Fitting a helical minibinder to the Pathogenicity locus protein

How can a small helical protein cover a surface that is greasy in one place and polar right beside it? That was the problem posed by this site on the Pathogenicity locus protein. It offered two neighboring tryptophans, several aliphatic side chains, a glycine-rich loop and a scattering of charges. Covering nonpolar surface is generally favorable, but any polar group buried along with it gives up water and needs a new partner.

The target sequence, possibly one domain of the full protein, was: MSKKVNINENNKNKNDCIKELKTIPGVGVKIAEDLWQLGIRSIDDLCLTTADILYEKLEHHQSQHVDRCMLYVFRCIIYYASYTKHDKELLKWWNWTDEKLKTRT

The starting binder, 89 residues long, was: GSRELAREFLRALRSGDAEAALRVVRRFIEAPRDMTAEEVRRRAGPEAGEAQDLLKFLVYNAQGMGDEEELLGMIREIVEDYQEKLAAQ

Here is the predicted structure of the unmutated complex.
């Protein structure tokens, strides 16, 4: 009985969601599955969270340390989801390190 | 070890050879993890450390992929970025 399940696409199943999430730069089947497990059901859902929240949830879900590059990936994909036009360089997750964020200000 | 694979990956990026980079990823999957990316940065420099971070990402994403074409696509994007940076120097 969740409105979340019936937002716009009745019967959207996990496979359809995974296919949608894989269209995001840097997201393959493993990361798309991770996002599903964390409650993400569409690209638009990424606008409702932060990279730090996703990273902490992923570490909790996997019950172990998750490589910090995943935080950078989450920063990148939230940027992707948050805008309709994108800077090509900001679609590259390796440009979302702490060092590179500091130099962009 | 990890340092050698990071250097080999970096060489593949410098040469623009995505197939060579894929071969390094395959070997990284099977190699014992004897060094952290931080240790690679200290011993072989920041560029080698970044190369190892890219390898770890690619290996993580390779989990669950049915074939290597998807992985190769990601590698091509990384190679293209590296080549663009070299051309801008």
């Amino acid at each position: 009985m969740s409105k979340k399940v019936n937002i716009n696409e009745n019967n959207k199943n996990k496979n359809d969601c995974i296919k949608e999430l894989k269209t995001i730069p840097g997201v393959g089947v493993k990361i798309a599955e991770d996002l599903w497990q964390l409650g993400i059901r569409s690209i638009d859902d990424l606008c409702l969270t932060t990279a730090d929240i996703l990273y902490e949830k992923l570490e909790h879900h996997q019950s172990q340390h998750v490589d910090r590059c995943m935080l950078y990936v989450f920063r990148c994909i939230i940027y992707y989801a948050s805008y309709t036009k994108h800077d090509k360089e900001l679609l590259k997750w390796w440009n979302w390190t702490d060092e590179k964020l500091k130099t962009r200000t | 070890g990890s340092r050698e694979l990071a250097r080999e990956f970096l060489r593949a990026l410098r040469s623009g050879d995505a197939e060579a980079a894929l071969r390094v990823v395959r070997r990284f999957i099977e190699a014992p993890r004897d060094m952290t990316a931080e240790e690679v940065r200290r011993r072989a420099g920041p560029e080698a450390g970044e190369a190892q971070d890219l390898l770890k990402f690619l290996v993580y994403n390779a989990q669950g992929m049915g074939d290597e074409e998807e992985l190769l696509g990601m590698i091509r994007e990384i190679v293209e970025d590296y080549q663009e940076k070299l051309a801008a120097q």

In each round, mutations were made on the best design so far and the variant was compared with it. All structures and binding effects were computed, and none was tested by experiment.

The first round made V59R, in the binder's fourth helix, and computed binding went up sharply. Neither the valine nor the arginine kept a steady contact with the target. Elsewhere, binder Glu70 traded a salt bridge with target Lys22 for a hydrogen bond to the backbone of target Val29, but the contacts did not clearly explain so large a gain. V59R was carried forward.

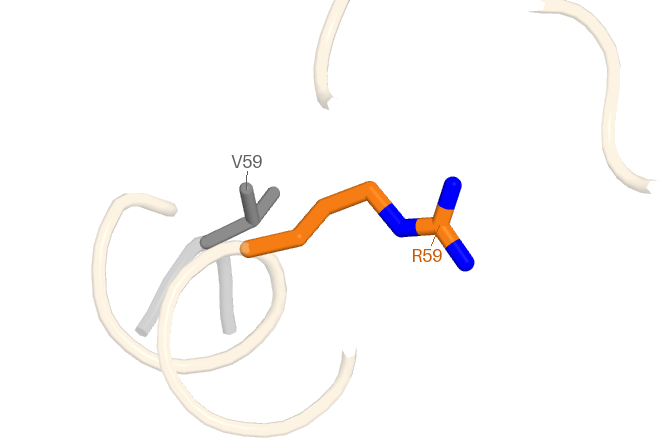
V59R is shown with the old side chain in gray and the new in orange; target residues, blue in close-ups, are too distant to appear here. The close-ups each come from a single predicted structure, whose polar contacts are dashed; only those that persist from model to model count as bonds in the text.

Round two tried Y60L+D81E, and the predicted effect was strongly negative. Binder Tyr60, in the fourth helix, had rested against target Lys30, Ile31, Asp34 and Met70 while hydrogen bonding to Asp34 and Gln62. Binder Asp81, in the fifth, had formed a salt bridge with target Lys92 and a hydrogen bond with target Trp94. The variant could not be placed reliably, so its contacts were unknown. Leucine lacks tyrosine's ring and hydroxyl, a plausible cause, though either mutation could have contributed. Both were dropped.

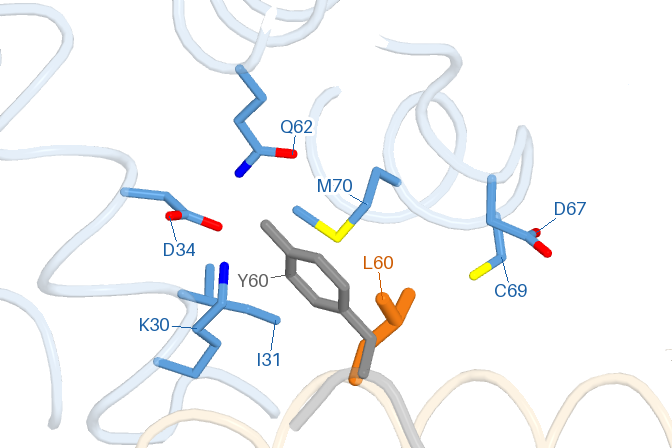
Y60L is shown with target Lys30, Ile31, Asp34, Gln62 and Met70 among its surroundings.

Next came I78V, in the fifth helix, which was predicted to diminish binding greatly. Binder Ile78 had leaned on target Trp94, whereas valine, one carbon smaller, held no steady contact. The salt bridge from binder Glu50 to target Lys100 also disappeared. The extra carbon seemed necessary to reach the indole ring, and isoleucine stayed.

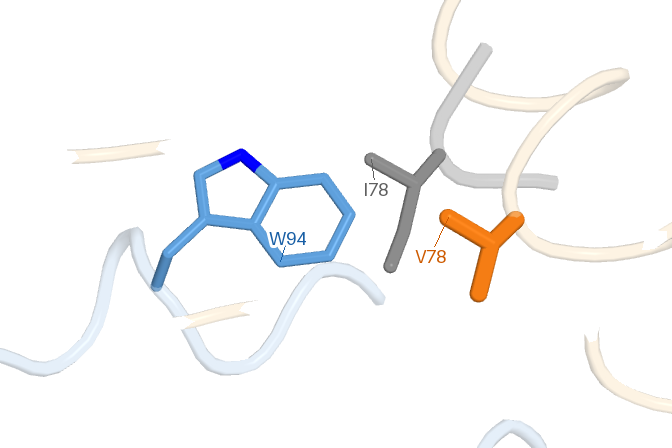
I78V is shown beside target Trp94.

With K56R+E70V, the modelled interaction got much weaker. In the fourth helix, binder Lys56 had touched target Asp67, and arginine kept that contact while adding a salt bridge. In the fifth, binder Glu70 had lain against target Val29 and hydrogen bonded to its backbone, and valine did neither. Losing the glutamate looked the likelier cause, although this pair could not separate the two. Neither was kept.

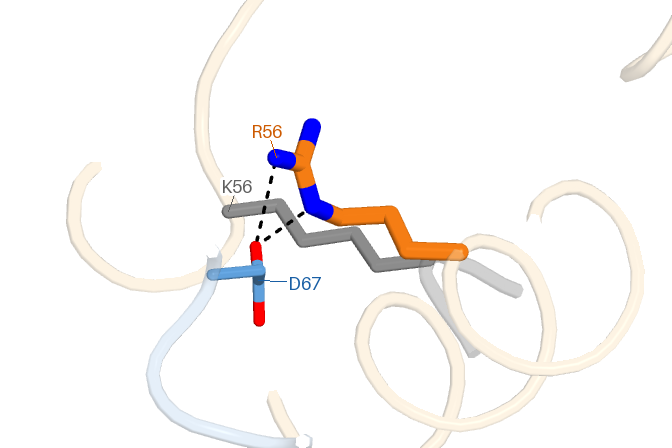
K56R is shown with target Asp67.

Round five combined R41L+D81E, and computed binding went down. Leucine removed the salt bridge between binder Arg41, in the third helix, and target Glu99. Binder Glu81 still paired with target Lys92 and touched Trp94, and it no longer sat near the like charge of target Glu89, but it lost the aspartate's hydrogen bond to Trp94. Binder Glu50 also parted from target Lys100. Any of these lost polar links might have mattered, and the pair was set aside.

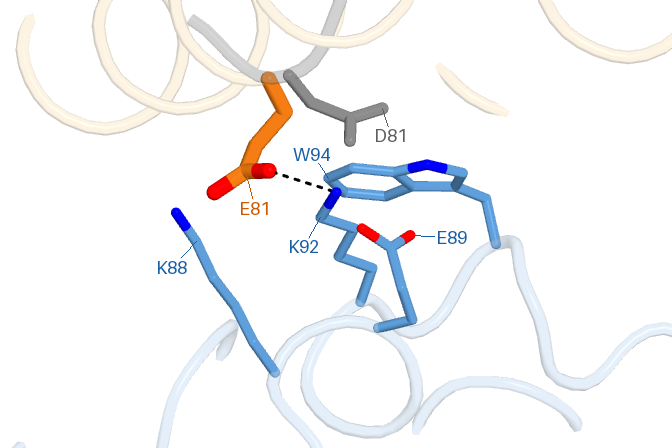
D81E is shown with target Lys88, Glu89, Lys92 and Trp94.

N61Q, in the fourth helix, was predicted to be damaging. Binder Asn61 had simply touched target Ile31. The longer glutamine did so too, and added hydrogen bonds to the backbone of target Gly26 and Gly28, while binder Glu70 switched from target Val29 back to Lys22. The added bonds did not explain the decline, though such bonds do not always repay the cost of displacing water. Asparagine remained.

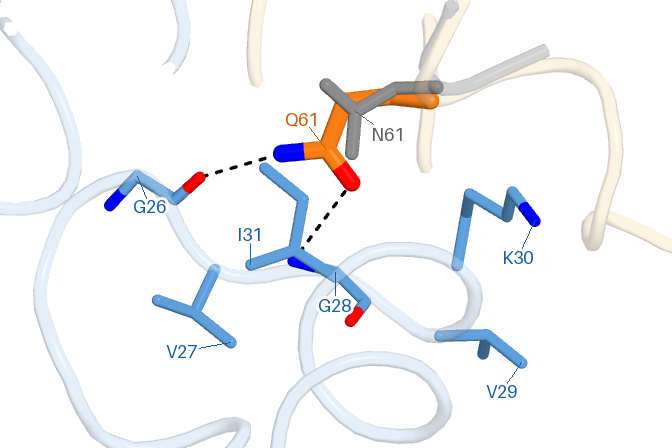
N61Q is shown along the target stretch from Gly26 to Ile31.

In round seven, E50Y left computed binding about where it was. This fourth-helix position gave up its salt bridge with target Lys100 and instead laid a ring against target Trp94. One kind of contact apparently compensated for the other, and the mutation was not adopted.

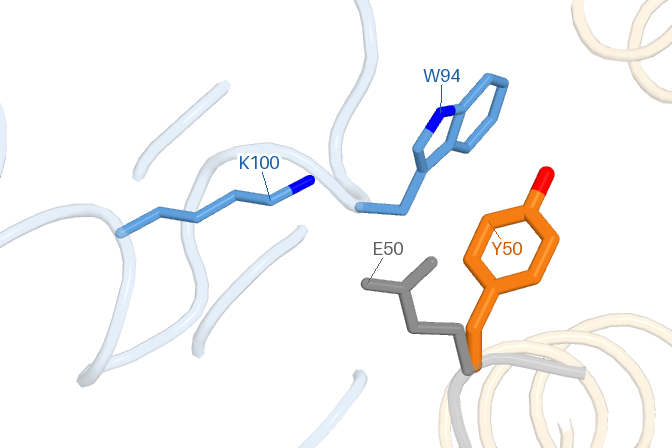
E50Y is shown with target Trp94 and Lys100.

F57W+Y60E followed, and was predicted to be severely damaging. Binder Phe57, in the fourth helix, had nestled against target Gly26, Val73 and Trp93, but the variant gave no trustworthy arrangement to compare. Tryptophan added bulk, while glutamate replaced binder Tyr60 with a negative charge where target Asp34 had been a partner. Repulsion and lost aromatic packing were reasonable suspects, and both mutations were discarded.

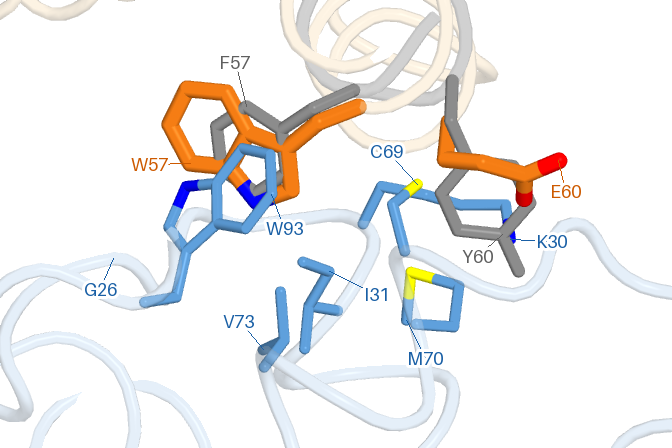
F57W+Y60E is shown with target residues including Gly26, Lys30, Ile31, Met70, Val73 and Trp93.

Round nine made L54F, and the modelled interaction got stronger. Binder Leu54, in the fourth helix, had contacted target Trp93 and Trp94, and phenylalanine kept the same partners. A broad, flat ring probably covered the two indoles better than a branched aliphatic chain. L54F joined V59R in the best design so far.

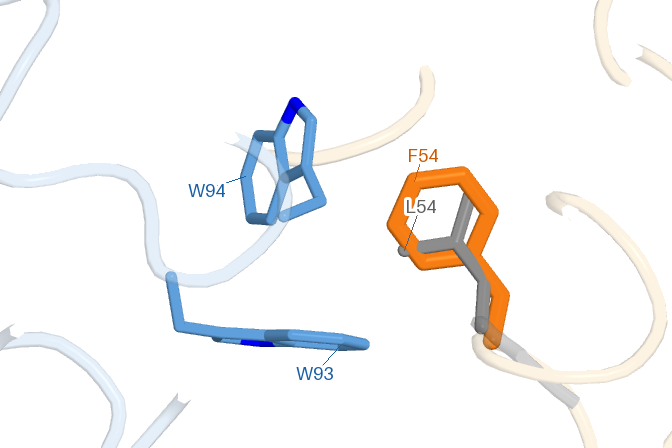
L54F is shown with target Trp93 and Trp94.

For Y60L+M74N, computed binding fell steeply. Binder Met74, in the fifth helix, had only grazed the target loop of Gly26, Val27 and Gly28, whereas binder Tyr60 had supplied both packing and hydrogen bonds. How the variant sat on the target was uncertain, and it was dropped. Every pair that removed Tyr60 had now fared this way, which implicated the tyrosine without isolating it.

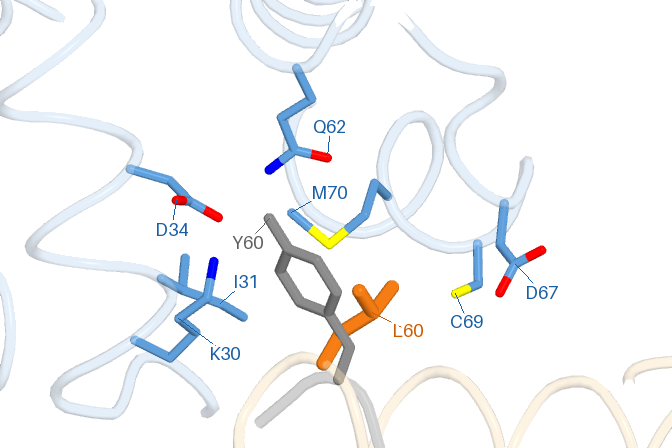
Y60L is shown amid target residues including Lys30, Ile31, Asp34, Gln62 and Met70.

N61E was predicted to be tolerated, with no clear gain. Binder Glu61 kept the asparagine's contact with target Ile31, touched Gly28, and hydrogen bonded to the backbone of target Gly28, Lys30 and Ile31, as suits a carboxylate facing amide groups. Binder Asp53 and Phe57 gained contacts with target Cys69 and Ile31, respectively, while binder Glu70 lost its backbone hydrogen bond. The cost of burying a charge may have offset the gains, and the mutation was not retained.

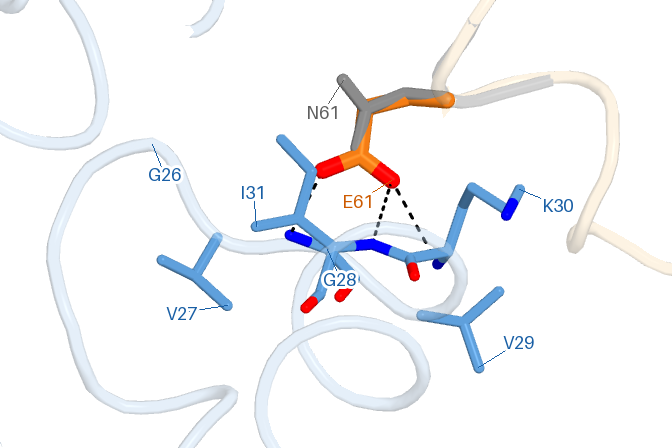
N61E is shown next to target residues Gly26 through Ile31.

Round twelve tested K56R+M74W, and the predicted effect was roughly neutral. Binder Arg56 formed a salt bridge with target Asp67, as the lysine by now also did. Binder Trp74 settled against target Gly26, Val27 and Gly28, which methionine had merely brushed, while binder Glu70 lost its hydrogen bond to target Val29. The pair was not kept, but it strengthened the suspicion that E70V had caused the decline in round four.

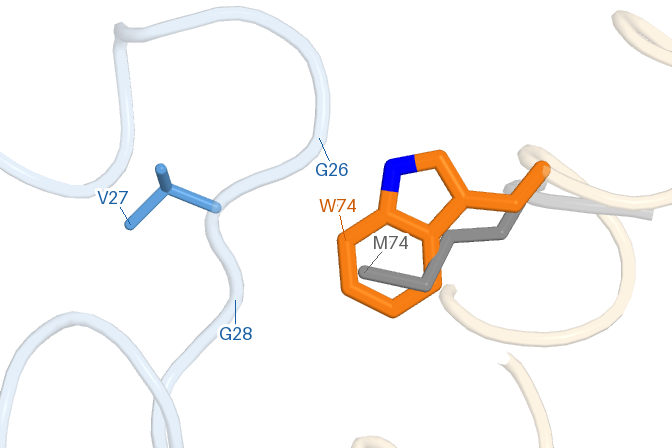
M74W is shown with target Gly26, Val27 and Gly28.

F57W on its own left the modelled interaction essentially unchanged. Binder Trp57 kept contact with target Gly26 and Trp93 and added a hydrogen bond to the Gly26 backbone, but lost touch with target Val73. Binder Asp53 reached target Cys69, and binder Glu70 again lost its backbone bond. Phenylalanine stayed, and the result pointed to Y60E as the main trouble in round eight.

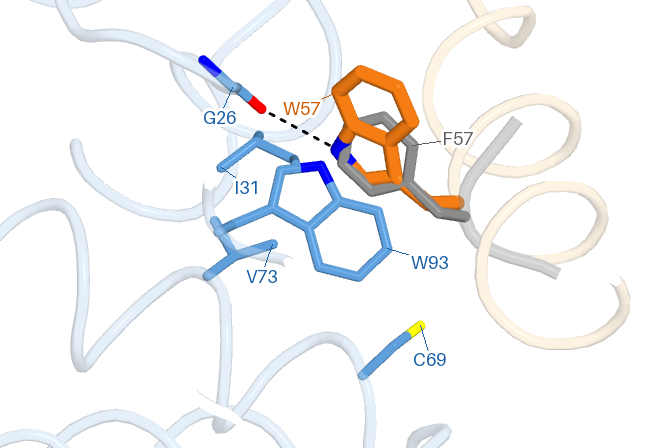
F57W is shown with target Gly26, Ile31, Cys69, Val73 and Trp93.

M74I, in round fourteen, was predicted to diminish binding substantially. Isoleucine lost even the methionine's light touch on the target's glycine-rich loop, and binder Glu70 lost its bond to target Val29. Since tolerated variants had also lost that bond, the contacts hardly explained the size of the drop. Perhaps a side chain branched near the backbone fitted this helical position poorly. Methionine was retained.

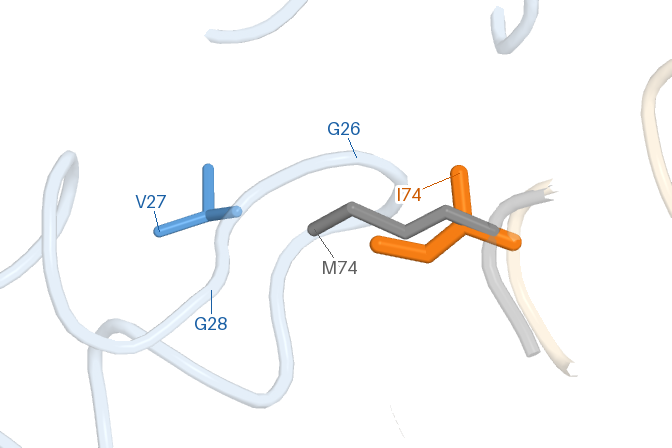
M74I is shown by target Gly26, Val27 and Gly28.

Then came K56Q+F57Y, which was predicted to be advantageous. Binder Tyr57 preserved the ring contacts with target Val73 and Trp93 and gained a hydrogen bond to the backbone of target Gly26. Binder Gln56 still touched target Asp67, but the salt bridge passed to binder Arg59. Binder Tyr60 also added a hydrogen bond to target Lys30 and packing against Gln62. Tyrosine may have supplied the bond that tryptophan had offered without sacrificing Val73, but the credit belonged to the pair. Both were carried forward.

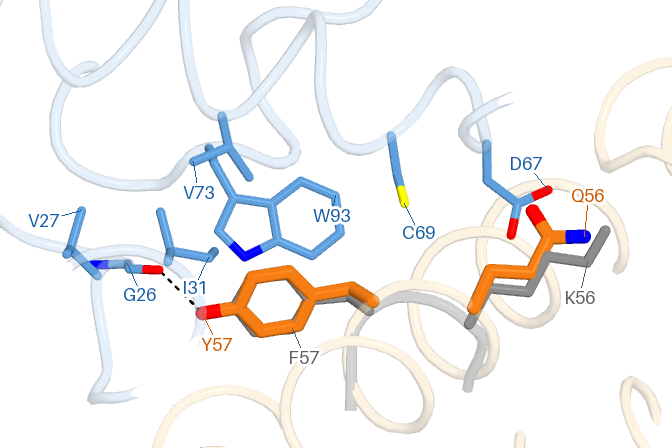
K56Q+F57Y is shown with target residues including Gly26, Asp67, Val73 and Trp93.

Round sixteen made N61H, and computed binding held about level. Binder His61 retained the contact with target Ile31, and both touched target Gly28 and hydrogen bonded to its backbone. Once more, extra bonding from this position brought no predicted benefit, so asparagine stayed.

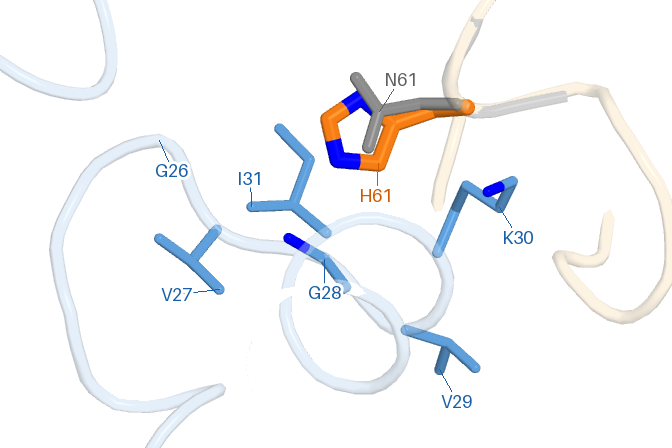
N61H is shown alongside the target segment from Gly26 to Ile31.

The best design overall carried L54F+K56Q+F57Y+V59R. It was predicted to bind far better than the start, and its interface was modelled with confidence.

Its sequence was: GSRELAREFLRALRSGDAEAALRVVRRFIEAPRDMTAEEVRRRAGPEAGEAQDFLQYLRYNAQGMGDEEELLGMIREIVEDYQEKLAAQ

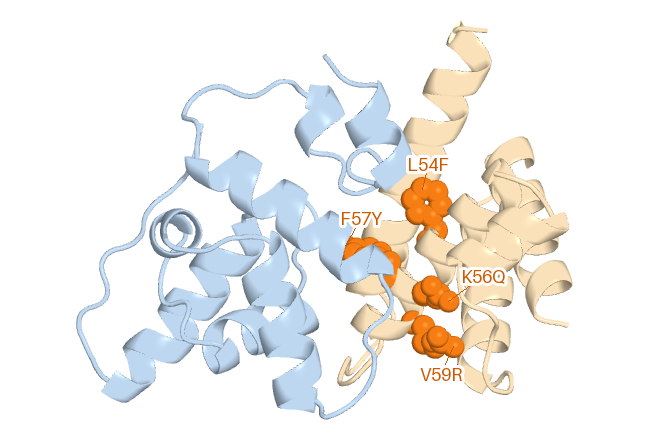
The whole final complex is shown with the target in pale blue, the binder in pale orange and the side chains that differ from the start as orange spheres.

So what did this target want from a binder? The predictions favored an interface carried by the fourth and fifth helices. Against the target's tryptophans, they preferred phenylalanine at binder position 54 and the reach of isoleucine at 78, with binder Asp81 bonding to target Lys92 and Trp94. Where nonpolar and polar groups met, they favored rings that could also hydrogen bond: binder Tyr60, and Tyr57 in company with Gln56. They also favored arginine at binder position 59, which ended up paired with target Asp67, and binder Glu70 and Met74 beside the glycine-rich loop.

The predictions argued against valine at binder position 78 and isoleucine at 74. On the less certain evidence of paired mutations, they also argued against leucine or glutamate at 60 and valine at 70. At binder position 61, glutamine was predicted to be damaging and nothing tried improved on asparagine, even though every replacement made more hydrogen bonds.